# Mutations at the interface between a minibinder and an archaeal DUF371 protein

The surface covered by the binder was a largely polar patch of strands and loops on an archaeal DUF371 domain-containing protein. The binder, a helical chain of 74 residues, lay against it mainly through its first helix.

Target sequence: MLKYIFYAYGHKKIKGTHKTTFEITKDAHLTEKGDCIIAVRSTSALMDFPDKIKNAIRSTNAKIKMLLKVDNIVEEIIGFGHPQLQLSHPTDIVCRKSTYICPRTLMINSNKAAKDLSRNLIKKLQNENTKIEITVVVYHV

Starting binder sequence: SPENAGLTPPQLKYFKMRVTDMISDHYRIYEKAGNPDAVARADALLAEVDAKDTYVGLAVVKRKMEALIREFNQ

At one end of the patch, the target presented a loop running from K97 to Y100, with T20 nearby. The middle held target R96 and R104. Beyond them lay the target's acidic E23, D27 and D92, followed by T31 and K33. All structures and effects on binding described here were computed, and none was measured. Each mutant was compared with the working design, initially the starting sequence, and a mutation was carried forward only where stated.

## The acidic cluster and the K97–Y100 loop

The first mutant, K32Y, replaced a binder lysine that formed salt bridges with target D27 and D92 and a hydrogen bond with target T91. The modelled interaction became much weaker. The tyrosine rested against target D27 and hydrogen-bonded to the backbone of H29, but both salt bridges were gone, and binder R18 lost its hydrogen bond to target T99. A neutral ring was probably a poor substitute for a positive charge beside two carboxylates.

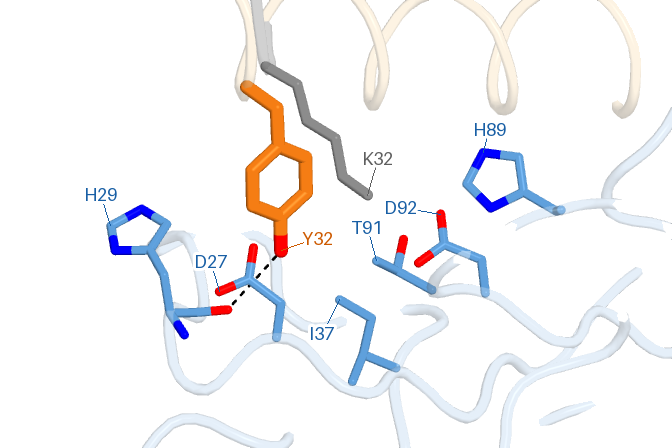
K32Y near target D27, H29, T91 and D92, with the old side chain in gray, the new one in orange and target residues in blue. Only one of the repeated predictions is pictured each time, with dashes for its possible hydrogen bonds; a bond that most other predictions lack is treated as absent in the text.

Y14D changed a binder tyrosine that lay against target S98. This mutation was predicted to be highly advantageous, and the mutant became the working design. The aspartate sat against target T99 and hydrogen-bonded to both its backbone and its side chain, although binder R18 gave up its own hydrogen bond to that threonine. The loop's exposed polar groups apparently suited a compact hydrogen-bonding partner better than a bulky ring.

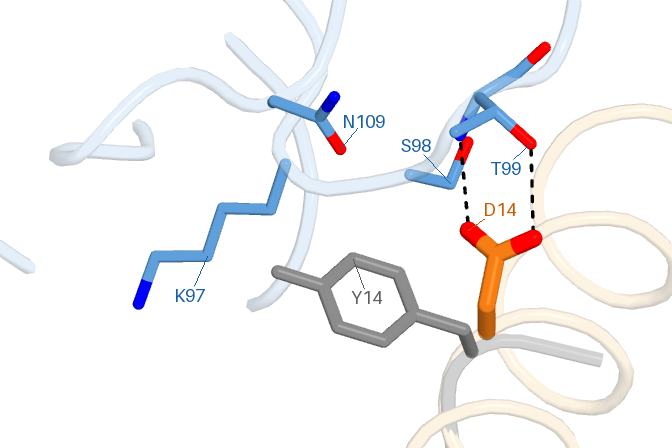
Y14D beside target K97, S98 and T99.

Binder M22, which contacted the ring of target Y100, was exchanged in M22Y. The mutant was about equal to the working design by the score and was not kept. The new tyrosine also leaned on target Y100, suggesting that either large side chain could provide this contact and that a second ring added little.

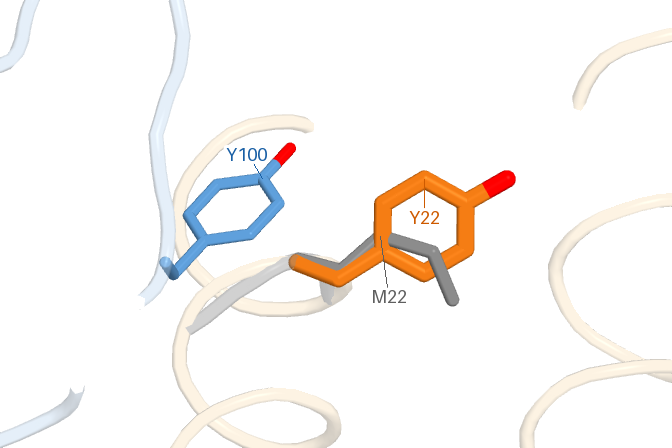
M22Y next to target Y100.

M17T shortened a binder methionine that fitted against target T20, K97 and S98. The change was expected to hurt binding. Threonine still reached target T20 and S98 but no longer met K97. The long, flexible methionine probably filled this space more completely than a short, branched residue could.

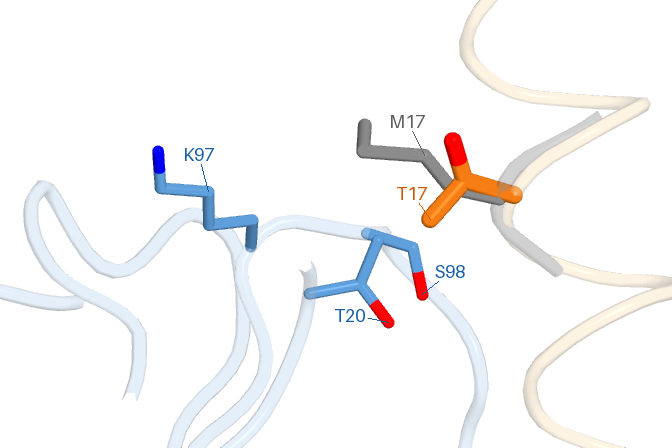
M17T with target T20, K97 and S98.

## The charged surface and its rim

In the working design, binder K32 still formed salt bridges with target D27 and D92, though it lacked the hydrogen bond to T91. With K32R, the modelled interaction grew stronger, and the mutation joined Y14D in the working design. Arginine kept both salt bridges and hydrogen-bonded to target T91, while binder R18 recovered its bond to target T99. The broad guanidinium group can serve several acceptors at once, which may have outweighed its closeness to the positively charged target R104.

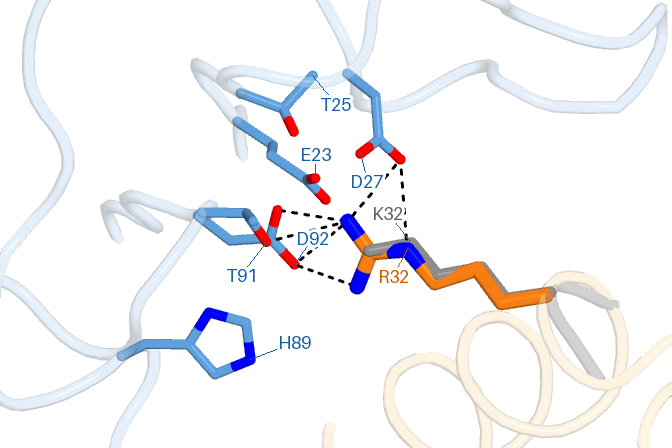
K32R among target D27, T91 and D92.

E31A removed a binder glutamate that touched target T31 and hydrogen-bonded to it. The substitution was predicted to be tolerated, with no clear gain, and was not adopted. Alanine kept the contact without the hydrogen bond, and binder S24 formed a new bond to target H18. Either the glutamate's bond was worth little or the new one made up for it.

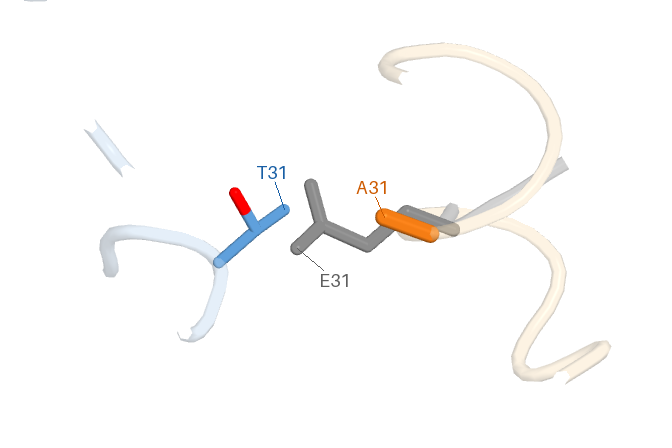
E31A beside target T31.

Binder R28 formed salt bridges with target E23, D27 and D92 and hydrogen-bonded to target T25, while lying near the like charge of target R104. Its mutant, R28N, was inferior by the score. Asparagine only grazed target C36. Binder R32 picked up a salt bridge with target E23 but lost its bond to T91. The cost may have come from leaving position 28 without any firm partner on this charged surface.

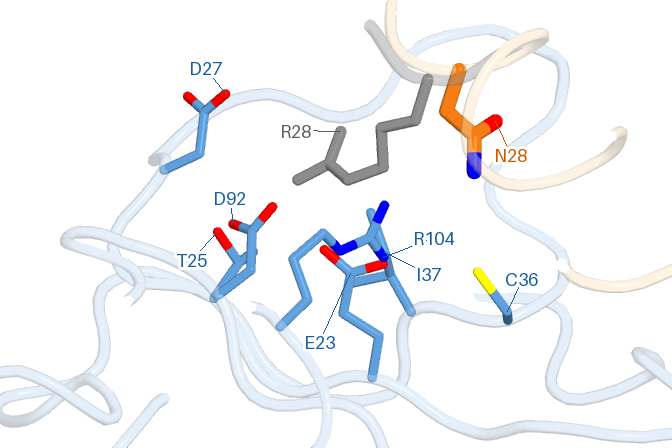
R28N amid target E23, T25, D27, C36, D92 and R104.

## The central arginines and their surroundings

D21N neutralized a binder aspartate that hydrogen-bonded to target T20 and S98, formed a salt bridge with R96 and lay against Y100. The modelled interaction was essentially unchanged, and the aspartate was retained. Asparagine, nearly identical in shape, preserved the bonds to target T20 and S98 and the contact with Y100, and it met R96 through a hydrogen bond. The formal charge therefore seemed dispensable as long as this network survived.

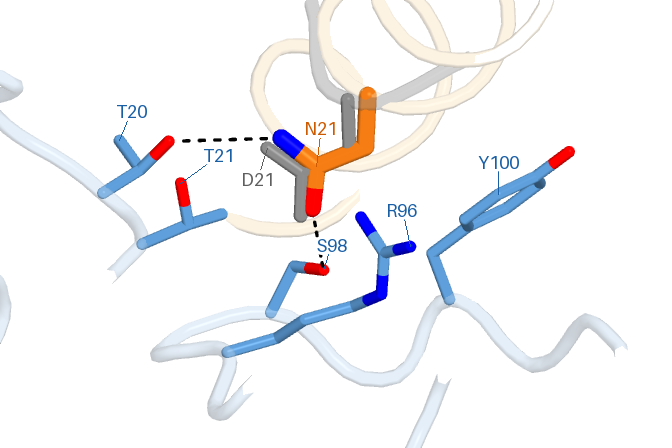
D21N with target T20, R96, S98 and Y100.

R32N took away the binder arginine that bridged target D27 and D92 and bonded to T91. This was predicted to be damaging. The asparagine made no consistent contact with the target, probably because it had neither the reach nor the charge to engage the acidic pair.

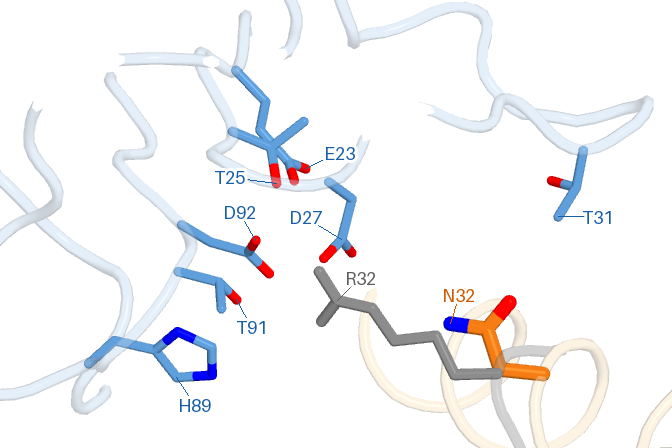
R32N near target D27, T91 and D92.

D21Q placed a longer amide where binder D21 engaged target T20, R96, S98 and Y100. The modelled interaction weakened. Glutamine nevertheless hydrogen-bonded to target T20, R96 and S98 and pressed against T21, R96 and Y100, so the contacts alone did not explain the result. Since asparagine had been tolerated, the extra methylene may have crowded the site or strained the bonds.

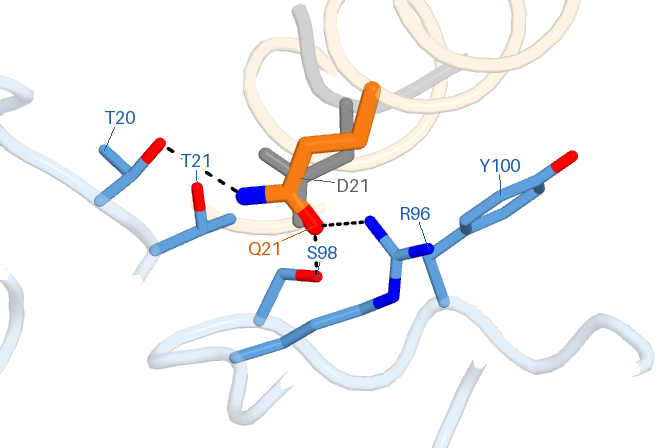
D21Q among target T20, T21, R96, S98 and Y100.

The charge of the same binder aspartate, the salt-bridge partner of target R96, was reversed in D21K. The mutant was far inferior by the score. No reliable bound arrangement was obtained, so new contacts could not be assigned. A long, positive side chain would plausibly both overfill the site and repel target R96.

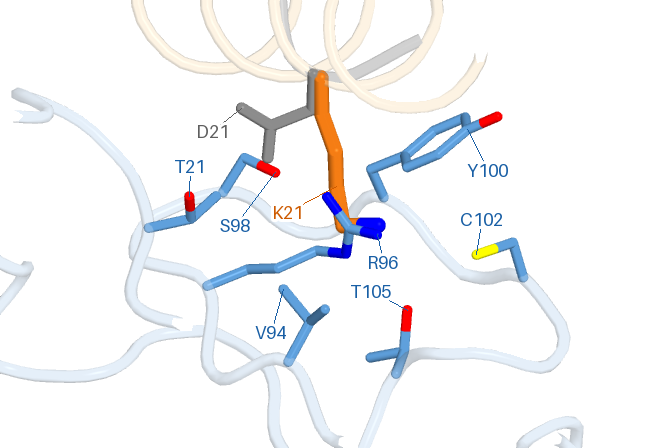
D21K laid onto the working design's pose, near target T21, R96, S98 and Y100.

One helical turn along, binder D25 formed salt bridges with both target R96 and R104. The mutation D25V was expected to hurt binding. Valine only brushed target R96, Y100, C102 and R104, and the hydrogen bond from binder R18 to target T99 disappeared as well. The likely cause was that a nonpolar side chain left the two arginines without their shared counter-charge.

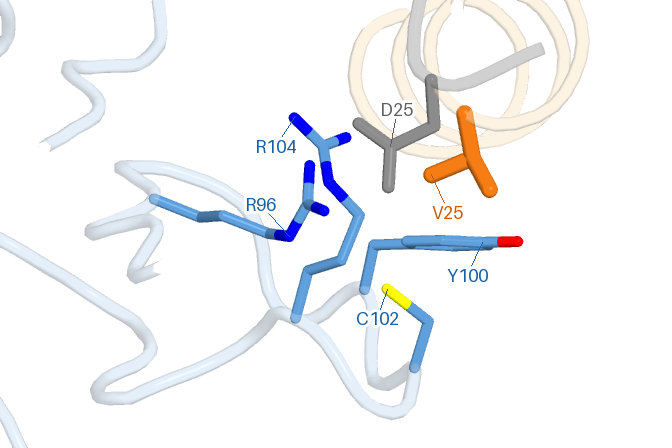
D25V facing target R96, Y100, C102 and R104.

D25Q substituted a neutral polar residue for the binder aspartate that spanned target R96 and R104. Here too the modelled interaction became weaker. Glutamine lay against target Y100, C102 and R104 and hydrogen-bonded to R104, but these contacts apparently could not replace two salt bridges. Together with the valine result, this pointed to a preference for negative charge at binder position 25.

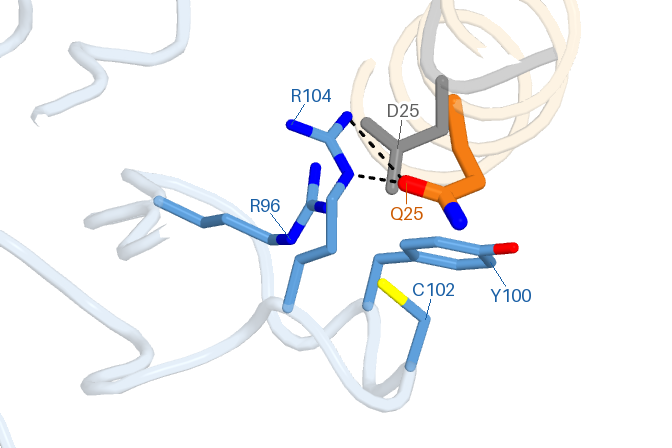
D25Q with target R96, Y100, C102 and R104.

D21A trimmed binder D21 to a methyl group, removing the carboxylate that bonded to target T20, R96 and S98. The mutation was predicted to be severely damaging. Only the contact with target Y100 remained. The contrast with asparagine suggested that the hydrogen bonds were the main contribution of this position, and that small size alone was not enough.

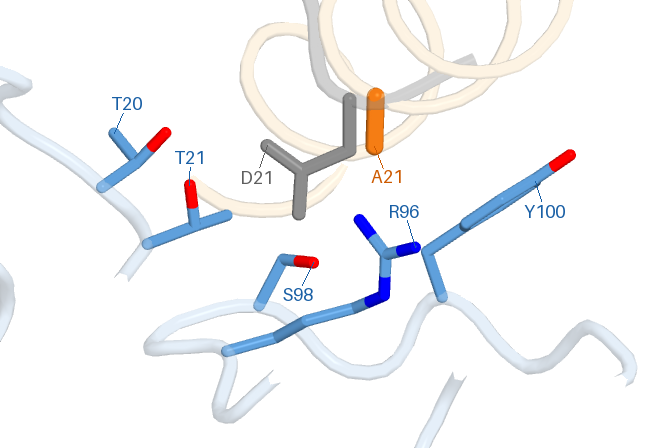
D21A near target T20, R96, S98 and Y100.

## The acidic cluster and the ends of the patch

R32Y put a tyrosine in place of the binder arginine that engaged target D27, T91 and D92. The mutant was inferior by the score. Its ring made only marginal contact with target D27, and binder R28 also lost its salt bridge to that residue. Every neutral replacement at position 32 had thus fared worse in the models, consistent with a need for a long, positive side chain.

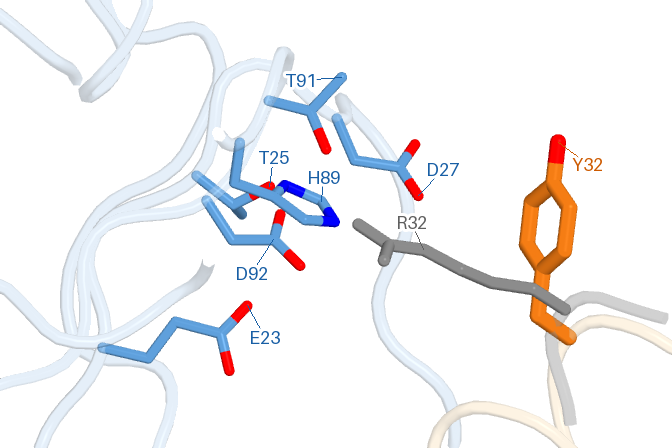
R32Y beside target D27, T91 and D92.

R28E reversed the charge of the binder arginine that paired with target E23, D27 and D92. The change was predicted to be roughly neutral and was not carried forward. Glutamate sat close to the like charges of target E23 and D92 but formed a salt bridge with target R104. Binder R32 gained a bridge to target E23 while losing its bond to T91, and binder S24 bonded to target H18. Lying between acidic and basic groups, position 28 could apparently find a partner with either charge, an option asparagine had lacked.

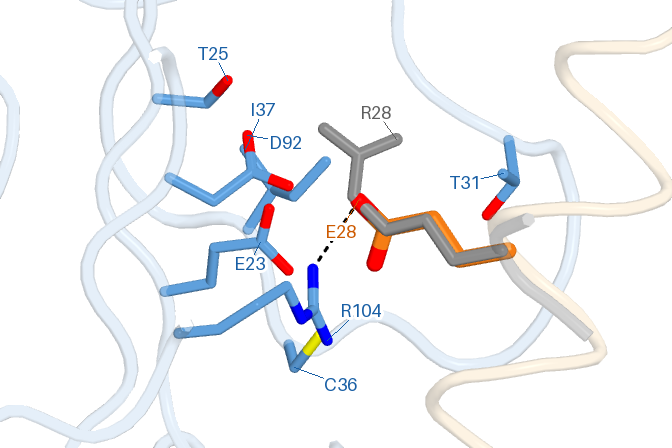
R28E among target E23, D92 and R104.

D14W introduced a large ring where binder D14 hydrogen-bonded to the backbone and side chain of target T99. The modelled interaction became far weaker. Tryptophan scarcely reached T99 and made neither bond, and binder R18 no longer rested on target T99 and Y100. As with the original tyrosine, an aromatic residue seemed unable to satisfy the loop's polar groups.

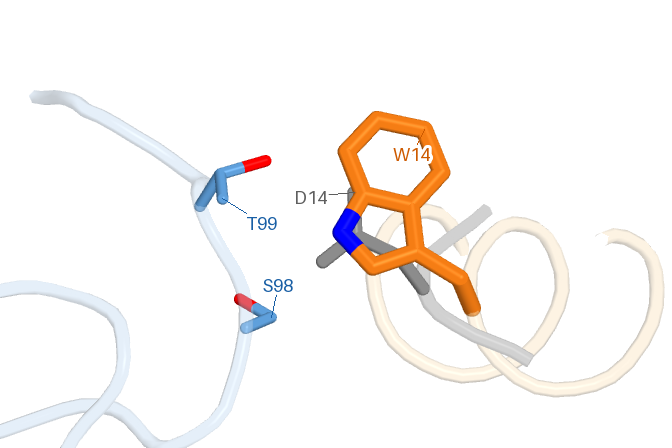
D14W next to target S98 and T99.

D14Q exchanged the same binder aspartate, with its bonds to target T99, for a longer, uncharged residue. The mutation was predicted to be tolerated without clear benefit, so the aspartate stayed. Glutamine reproduced the hydrogen bonds to the backbone and side chain of target T99 and also touched S98. These bonds, more than the negative charge, probably accounted for the advantage over aromatic residues.

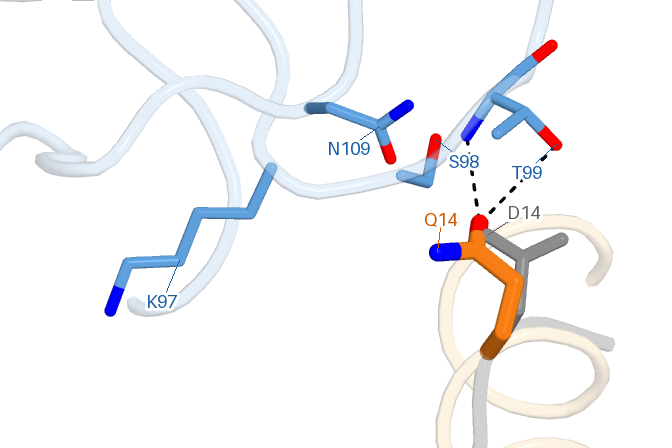
D14Q with target K97, S98 and T99.

E31H replaced the binder glutamate that lay against target T31 and hydrogen-bonded to it. The score showed no appreciable difference, and the mutation was not kept. Histidine, like alanine, maintained the contact without the hydrogen bond, suggesting that this position placed few demands on its side chain.

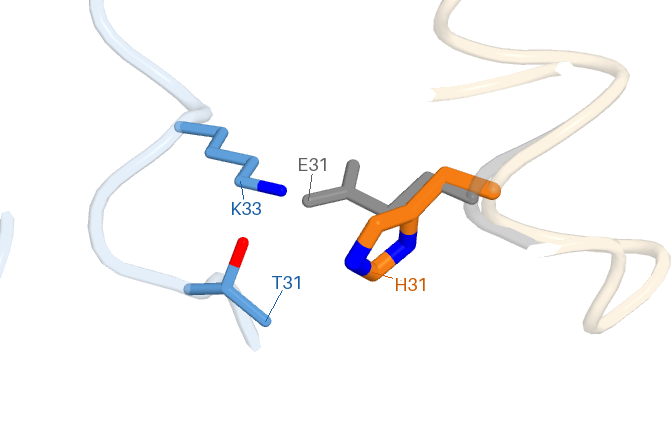
E31H near target T31 and K33.

## The complete interface

The best design overall carried Y14D/K32R. It was far superior to the starting design by the score, and its interface was predicted with confidence.

Final binder sequence: SPENAGLTPPQLKDFKMRVTDMISDHYRIYERAGNPDAVARADALLAEVDAKDTYVGLAVVKRKMEALIREFNQ

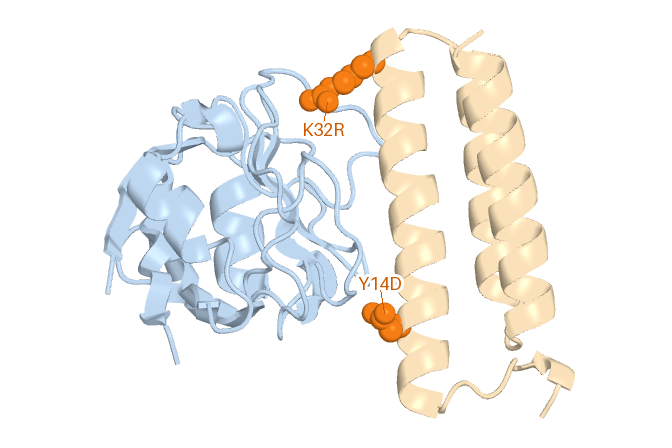
The whole final complex, with the target in pale blue, the binder in pale orange and the Y14D/K32R side chains as orange spheres.

The predictions favored a helix that matched the target's hydrogen-bonding groups and charges, with binder positions 14, 21, 25 and 32 carrying much of the interface. Position 14 called for aspartate or glutamine to bond with target T99. Position 21 needed a short polar residue, aspartate or asparagine, among target T20, R96 and S98. Aspartate was preferred at position 25, facing target R96 and R104. At position 32, a long positive side chain suited target D27 and D92, with arginine ahead of lysine.

In supporting roles, the models preferred methionine to threonine at binder position 17, and either arginine or glutamate to asparagine at position 28. Positions 22 and 31 accepted the substitutions tried. Binder R18, Y27 and D43 also contacted the target, but were never varied. The predictions argued against aromatic residues at binder positions 14 and 32, against lengthening, truncating or reversing the charge of the side chain at 21, and against neutral residues at 25, 28 and 32.